Side-chain substitutions in a minibinder against a bacterial rhodanese-like protein

The target is a bacterial rhodanese-like domain-containing protein.

Target sequence: MKDTTVKNIETVSTEELVIRLQQNPELQLWNVLTSEYYSNENIKGSRHVPLDQIGRELADKNLPRNTEIIVYCAGPECPQSGTAAQKLQALGYTNVKAYEGGLEEWEAAGHSIEKEKQQSAACH

Starting binder sequence: HNSLKSRIMKASYIKRRRKIMKRLSMSERMLNESFLSDFADLMSDKDFKKAMDRMLELGEKDANAMFNAMLEVAANL

In silico complex, binder last:
């Protein structure tokens, strides 16, 4: 392999993400914050797939290479979503975009943020 | 199961190549570090050591060659 340069990353706006969530029930929307930055908050309809665990997630799920994947993190100053998108492209995924607005812009636009469900330690 | 010895060995390889990675762009370094986490988690000790030895050998001459070798390893996970 002589040229393995990672391609430019496509992005989506907040309004585009609303549309994609509505139109594609198979959309993979991932909060890619690593555990040290993760606040247990996710966009409604998304999951936490940390940047450093994407390889394991793909191996576990056996997702088709054309799966629609949108990655996000904390907000416009957070570099982890761009890196995650580049990582997915390098792994052969062809339908990947970054939502650079992240949790910050989603919440500011008045959209739902959910807390990740937690196991209760009180259940014995 | 990652033994303490295995974890120390893998960490030492990651540390040794950070000097070479300073010659890459910030985005390339972040991507490289992210894949190293996957390699440490998913690869056997033998395969990890082999891949890291090759990447270090290439990187002594050309940081971009090391980066491209990393992408090739990732594609074959």
């Amino acid at each position: 392999m002589k040229d393995t340069t990672v391609k430019n990353i496509e992005t989506v706006s907040t309004e585009e993400l609303v549309i994609r969530l509505q139109q594609n029930p198979e959309l993979q929307l991932w909060n890619v914050l690593t555990s040290e930055y993760y606040s247990n908050e996710n966009i409604k309809g998304s999951r936490h797939v940390p940047l450093d665990q994407i390889g394991r997630e793909l191996a576990d799920k056996n997702l088709p290479r054309n799966t629609e994947i949108i990655v996000y993190c904390a907000g416009p100053e957070c570099p982890q979503s761009g890196t995650a998108a580049q990582k997915l492209q390098a792994l052969g995924y062809t339908n990947v975009k970054a939502y650079e607005g992240g949790l910050e812009e989603w919440e500011a636009a008045g959209h739902s943020i959910e807390k990740e469900k937690q196991q209760s330690a009180a259940c014995h | 199961h990652n033994s303490l010895k295995s974890r120390i060995m893998k960490a030492s390889y990651i540390k040794r190549r950070r000097k070479i990675m300073k010659r890459l762009s910030m985005s390339e370094r972040m991507l490289n570090e992210s894949f190293l986490s996957d390699f440490a988690d998913l690869m056997s000790d033998k395969d990890f050591k082999k891949a890291m030895d090759r990447m270090l050998e290439l990187g002594e001459k050309d940081a971009n060659a090391m980066f491209n070798a990393m992408l090739e390893v990732a594609a074959n996970l």

All structures and binding outcomes described here are computed predictions, and none has been measured in an experiment.

1. The first round makes the substitution L42E in helix 3 of the binder, where the leucine rests against target G55. The variant is predicted to bind much more weakly, so the starting design remains the parent sequence. No reliable bound arrangement emerges. Glycine has no side chain, so L42 lies close to the target's backbone, where a carboxylate would probably lose water without gaining a suitable partner.

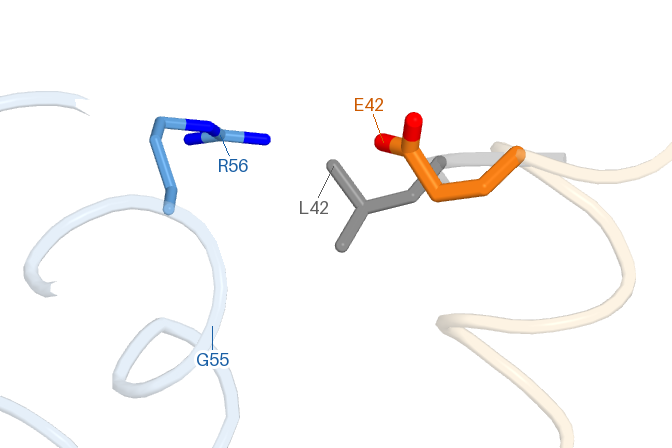
Binder substitution L42E beside target G55 and R56, with the old side chain in gray, the new one in orange and target residues in blue. Each close-up shows one of several predicted models, with close polar atoms joined by dashes; only those that persist from model to model count as bonds in the text.

2. D41E lengthens an acidic side chain on binder helix 3 that only grazes target R56. The substitution is predicted to be harmless but no improvement, and it is not kept. E41 lies against R56 and forms a salt bridge with it. Competition from water and the cost of ordering two flexible side chains may cancel the benefit.

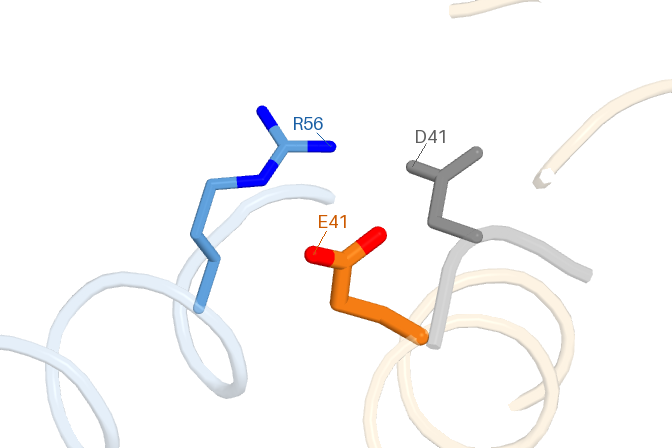
Binder substitution D41E with target R56.

3. D38L replaces a helix 3 aspartate that contacts target G55, hydrogen bonds to its backbone and forms a salt bridge with target K87. The variant scores far below the parent sequence and is discarded. Its position on the target is uncertain. Leucine branches much as aspartate does but can make neither polar interaction, which suggests that shape alone is insufficient here.

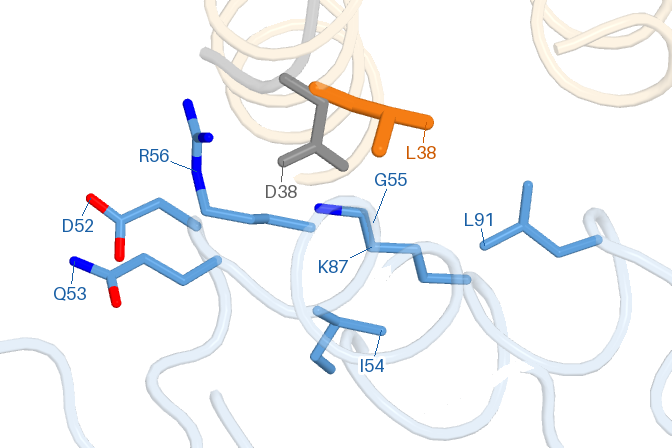
D38L laid onto the parent's pose, with nearby target residues including G55, R56 and K87.

4. D38A trims the same binder aspartate, the partner of target G55 and K87, to a methyl group. Predicted binding is far weaker, and D38 stays. The complex cannot be modelled with confidence. Since alanine is unlikely to crowd anything, loss of the carboxylate is the simplest explanation for both substitutions at this position.

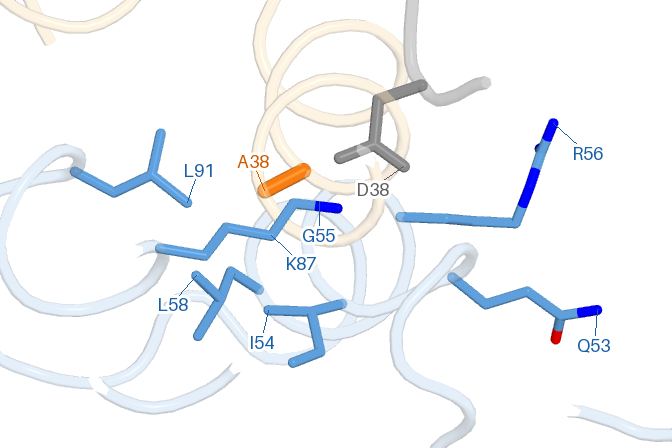
D38A superimposed on the parent's pose, among target residues including I54, G55 and K87.

5. With L42Q, a neutral amide replaces the binder leucine that covers target G55. This design ranks far worse than the parent sequence and is dropped. No dependable binding mode is found. Glutamine fares poorly without carrying glutamate's charge, so the shared problem is probably the loss of a nonpolar surface.

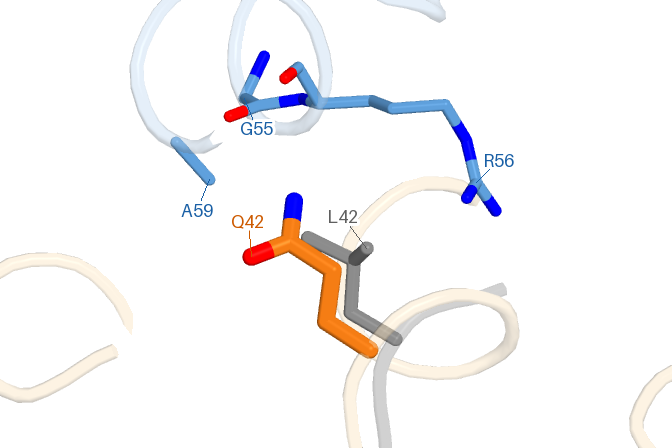
L42Q laid onto the parent's pose near target G55, R56 and A59.

6. A74M enlarges a residue on binder helix 5 that makes only glancing contact with target L91. The result is a poorer predicted binder, and alanine is retained. The methionine's contacts cannot be assigned reliably. Although methionine and leucine are chemically compatible, there may be too little room here for a long side chain.

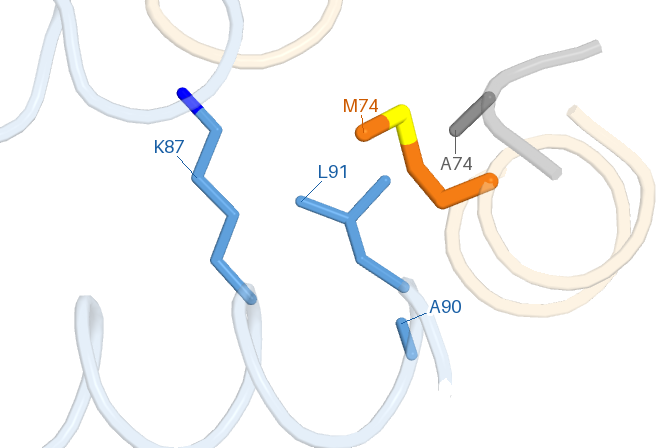
Binder substitution A74M near target K87, A90 and L91.

7. F35W expands the aromatic ring on binder helix 3 that sits against target K87, A90 and L91. The substitution is predicted to be harmful and is not adopted. The binder's placement becomes doubtful. A90, L91 and the hydrocarbon stem of K87 offer a nonpolar patch on a target helix, which may fit a phenyl ring better than the larger indole.

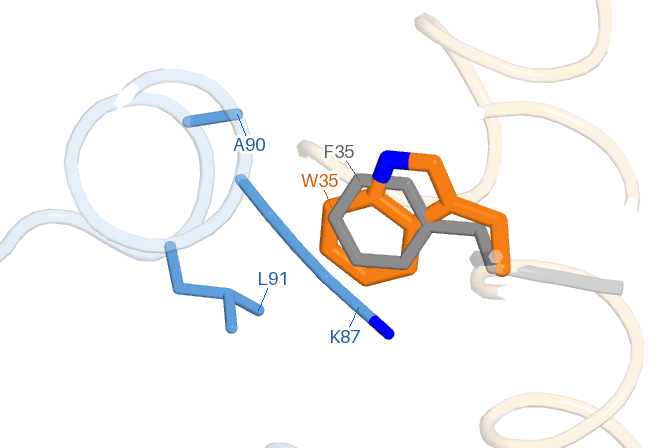
Binder substitution F35W beside target K87, A90 and L91.

8. S27K puts a long, positively charged side chain on binder helix 3, where serine has no persistent contact with the target. The variant scores about level with the parent sequence, which is left unchanged. K27 brushes target Q86. Elsewhere, binder D41 settles against target R56, while binder S34 loses a hydrogen bond to target K87. These small shifts may offset one another or simply matter little.

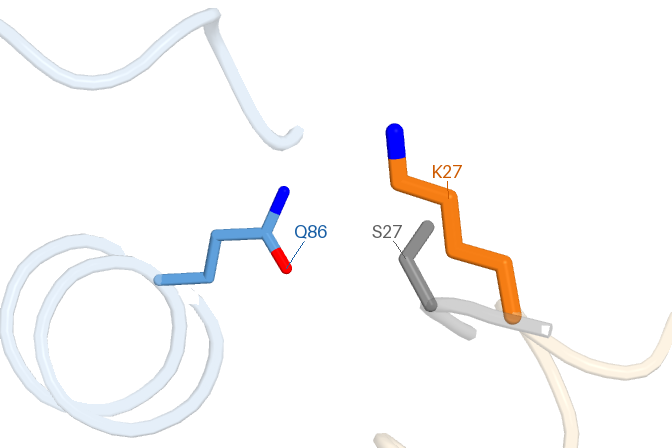
Binder substitution S27K with target Q86.

9. L42F exchanges the binder leucine over target G55 for an aromatic residue. It ranks worse, and leucine is kept. The prediction gives no trustworthy view of the new contacts. The penalty is smaller than with glutamate or glutamine, consistent with a site that prefers nonpolar character but is also sensitive to size and shape.

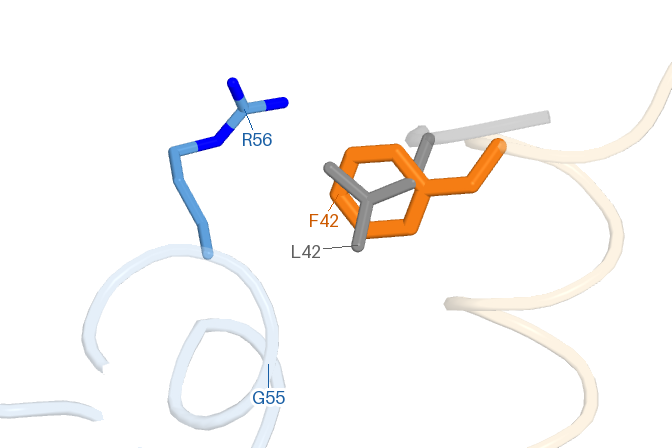
Binder substitution L42F next to target G55 and R56.

10. S34W alters a helix 3 serine that nestles against target L51 and K87 and hydrogen bonds to K87 through both backbone and side chain. The variant is a far poorer predicted binder and is set aside. It has no well-defined position on the target. Tryptophan removes the hydroxyl, and its bulk probably prevents the helix from approaching closely.

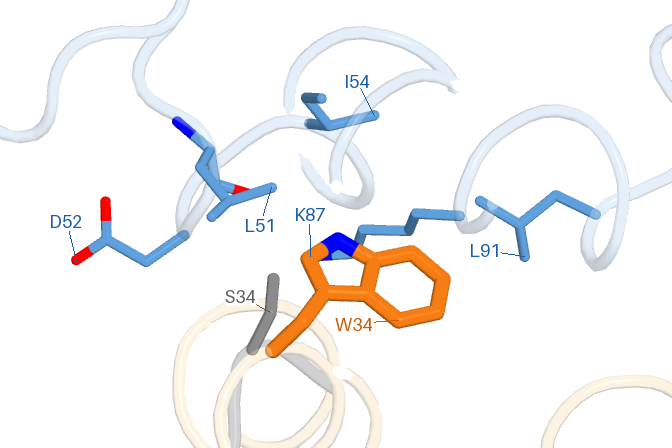
S34W overlaid on the parent's pose, with target residues including L51, D52 and K87.

11. L31V shortens a helix 3 side chain that lies along target Q86 and K87. This design is predicted to bind more weakly, so L31 remains. Its interface is too uncertain to describe. Valine is still hydrophobic, but it has less reach and is less favorable in a helix, and either property could explain the loss.

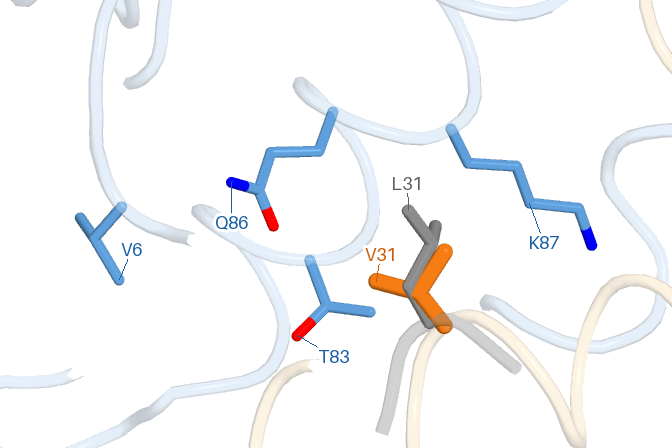
Binder substitution L31V with target V6, T83, Q86 and K87.

12. L71Q introduces a polar group on binder helix 5, where leucine touches target T4. The variant scores below the parent sequence and is not carried forward. No convincing complex is obtained. Leucine may contribute by covering the threonine, by supporting the binder's own fold, or both.

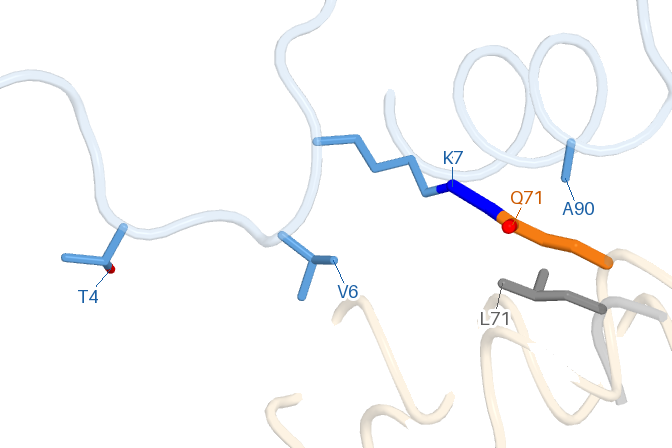
Binder substitution L71Q near target T4, V6, K7 and A90.

13. M30L swaps one hydrophobic residue for another on binder helix 3, where methionine meets target P79 and T83. Predicted binding is about the same, and the parent sequence keeps methionine. L30 loses the P79 contact and only skims T83, suggesting that the full reach of methionine is dispensable.

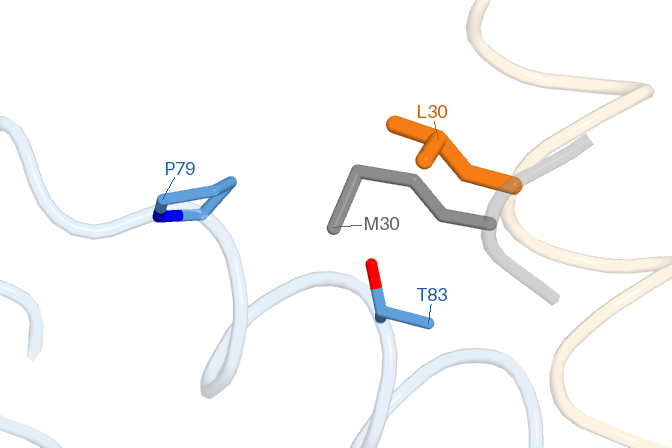
Binder substitution M30L beside target P79 and T83.

14. F35I places a branched aliphatic side chain where the binder's phenyl ring meets target K87, A90 and L91. The substitution is predicted to be very harmful and is rejected. The bound geometry is unresolved. Taken with F35W, this implies that hydrophobicity is not enough, and that the patch favors a flat ring of phenylalanine's size.

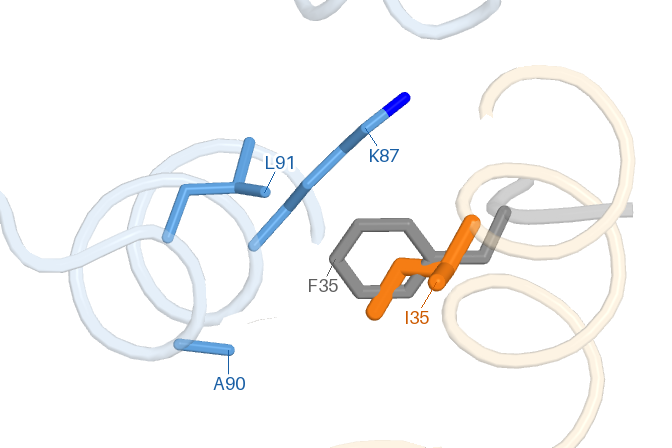
Binder substitution F35I with target K87, A90 and L91.

15. N32F replaces a small polar residue on binder helix 3, one without lasting target contact, with a large nonpolar one. The variant is predicted to bind much more tightly and becomes the parent sequence. F32 makes no lasting target contact either, and binder S34 loses its close packing with target K87, so the contacts do not explain the gain. One possibility is that phenylalanine stabilizes the binder's fold and steadies helix 3.

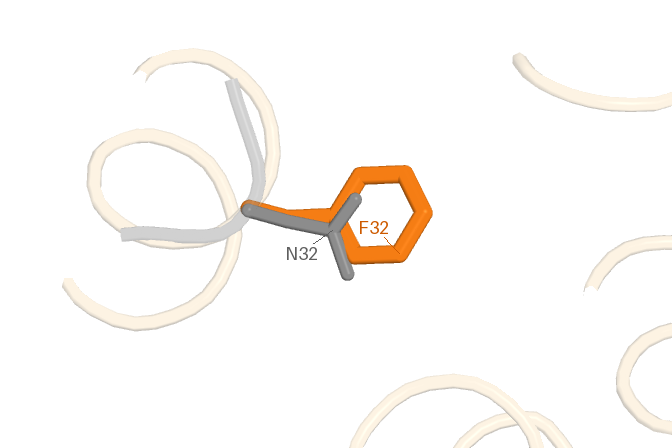
Binder substitution N32F, with no target residue near enough to be drawn.

16. M30W, made in the parent sequence that now carries F32, enlarges the binder side chain touching target P79 and T83. It scores far below that parent and is discarded. The binder can no longer be placed with confidence. Because leucine is tolerated here, the likely difficulty is fitting a broad, rigid indole against the target.

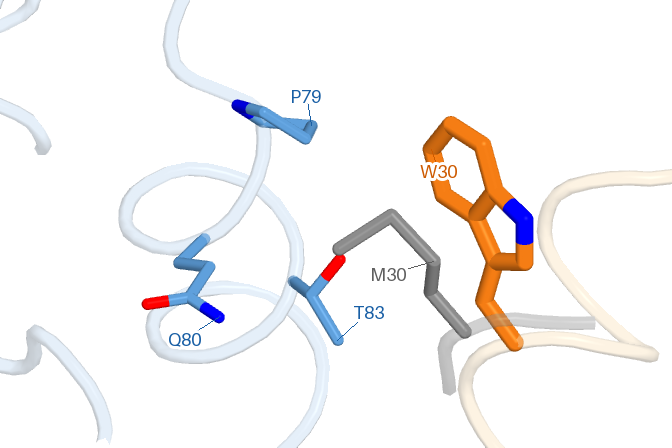
Binder substitution M30W near target P79, Q80 and T83.

17. S37P puts proline into binder helix 3, at a serine that only lightly touches target D52 in the current parent sequence. The design ranks far better and becomes the new parent, carrying N32F/S37P. P37 sits against D52. Relative to the previous parent, binder D38 gains packing with target Q53 and G55 and a hydrogen bond to the backbone of target R56, while binder S34 loses a hydrogen bond to target K87. Proline often disrupts helices, but here its restricted backbone may favor a local shape that presents D38 more effectively.

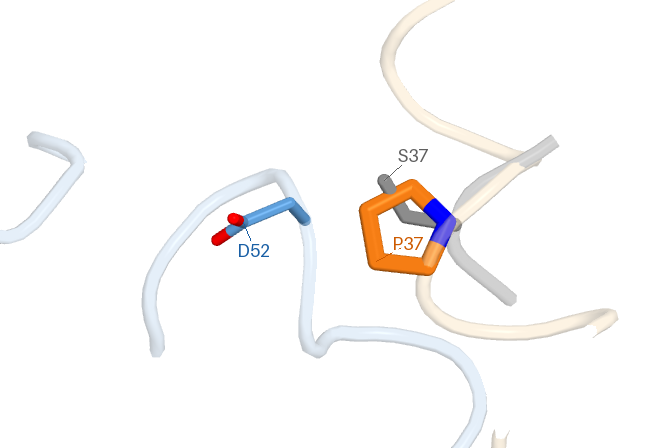
Binder substitution S37P beside target D52.

18. L42H substitutes a polar ring for the binder leucine, which now contacts both G55 and R56 of the target. The variant is predicted to bind far more weakly and is not kept. H42 makes only marginal contact with target A59. Binder M30 shifts from target T83 to Q80, and binder S34 regains packing with target K87, while binder P37 and D38 lose their contacts with target D52 and Q53, respectively. Such widespread changes suggest that leucine helps seat the whole helix.

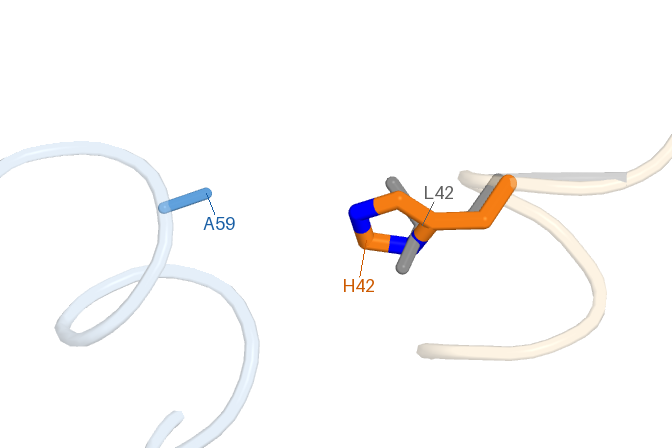
L42H near target A59, with the previous binder laid onto the new pose.

The best design overall carries N32F/S37P. It ranks far better than the starting design, and its interface is predicted with confidence.

Final binder sequence: HNSLKSRIMKASYIKRRRKIMKRLSMSERMLFESFLPDFADLMSDKDFKKAMDRMLELGEKDANAMFNAMLEVAANL

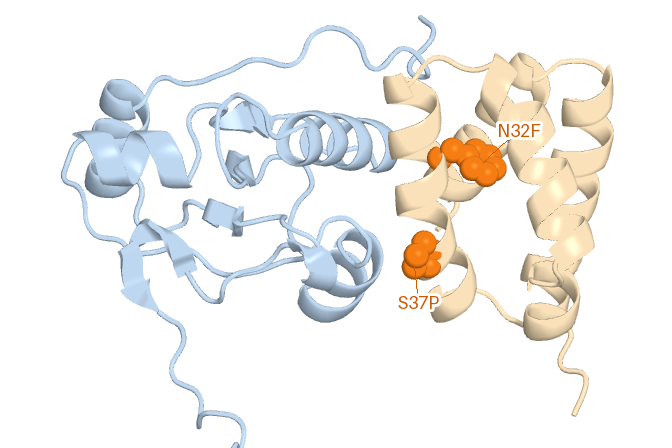
The whole final complex, with the target in pale blue, the binder in pale orange and the substituted side chains F32 and P37 as orange spheres.

The predictions favor a binder that lays helix 3 across two target segments, L51 to R56 and P79 to L91. Its polar anchor is D38, which forms a salt bridge with target K87 and hydrogen bonds to the backbone of target G55 and R56. Around it, the preferred binder side chains are phenylalanine at 35 against target K87, A90 and L91, leucine at 31 against target T83, Q86 and K87, and leucine at 42 against target G55 and R56. A small serine suits position 34, where it touches target L51 and keeps a backbone hydrogen bond to target K87.

Proline is favored at binder position 37, next to target D52, and phenylalanine at 32, although it has no steady target contact. Position 30 accepts methionine or leucine, and position 41 accepts aspartate or glutamate opposite target R56. On helix 5, L71 and A74 are preferred to the replacements tried. The changes to avoid, according to the predictions, are removing the carboxylate at 38, introducing polar side chains at 42 or 71, using smaller beta-branched residues at 31 or 35, and adding bulk at 30, 34, 35, 42 or 74.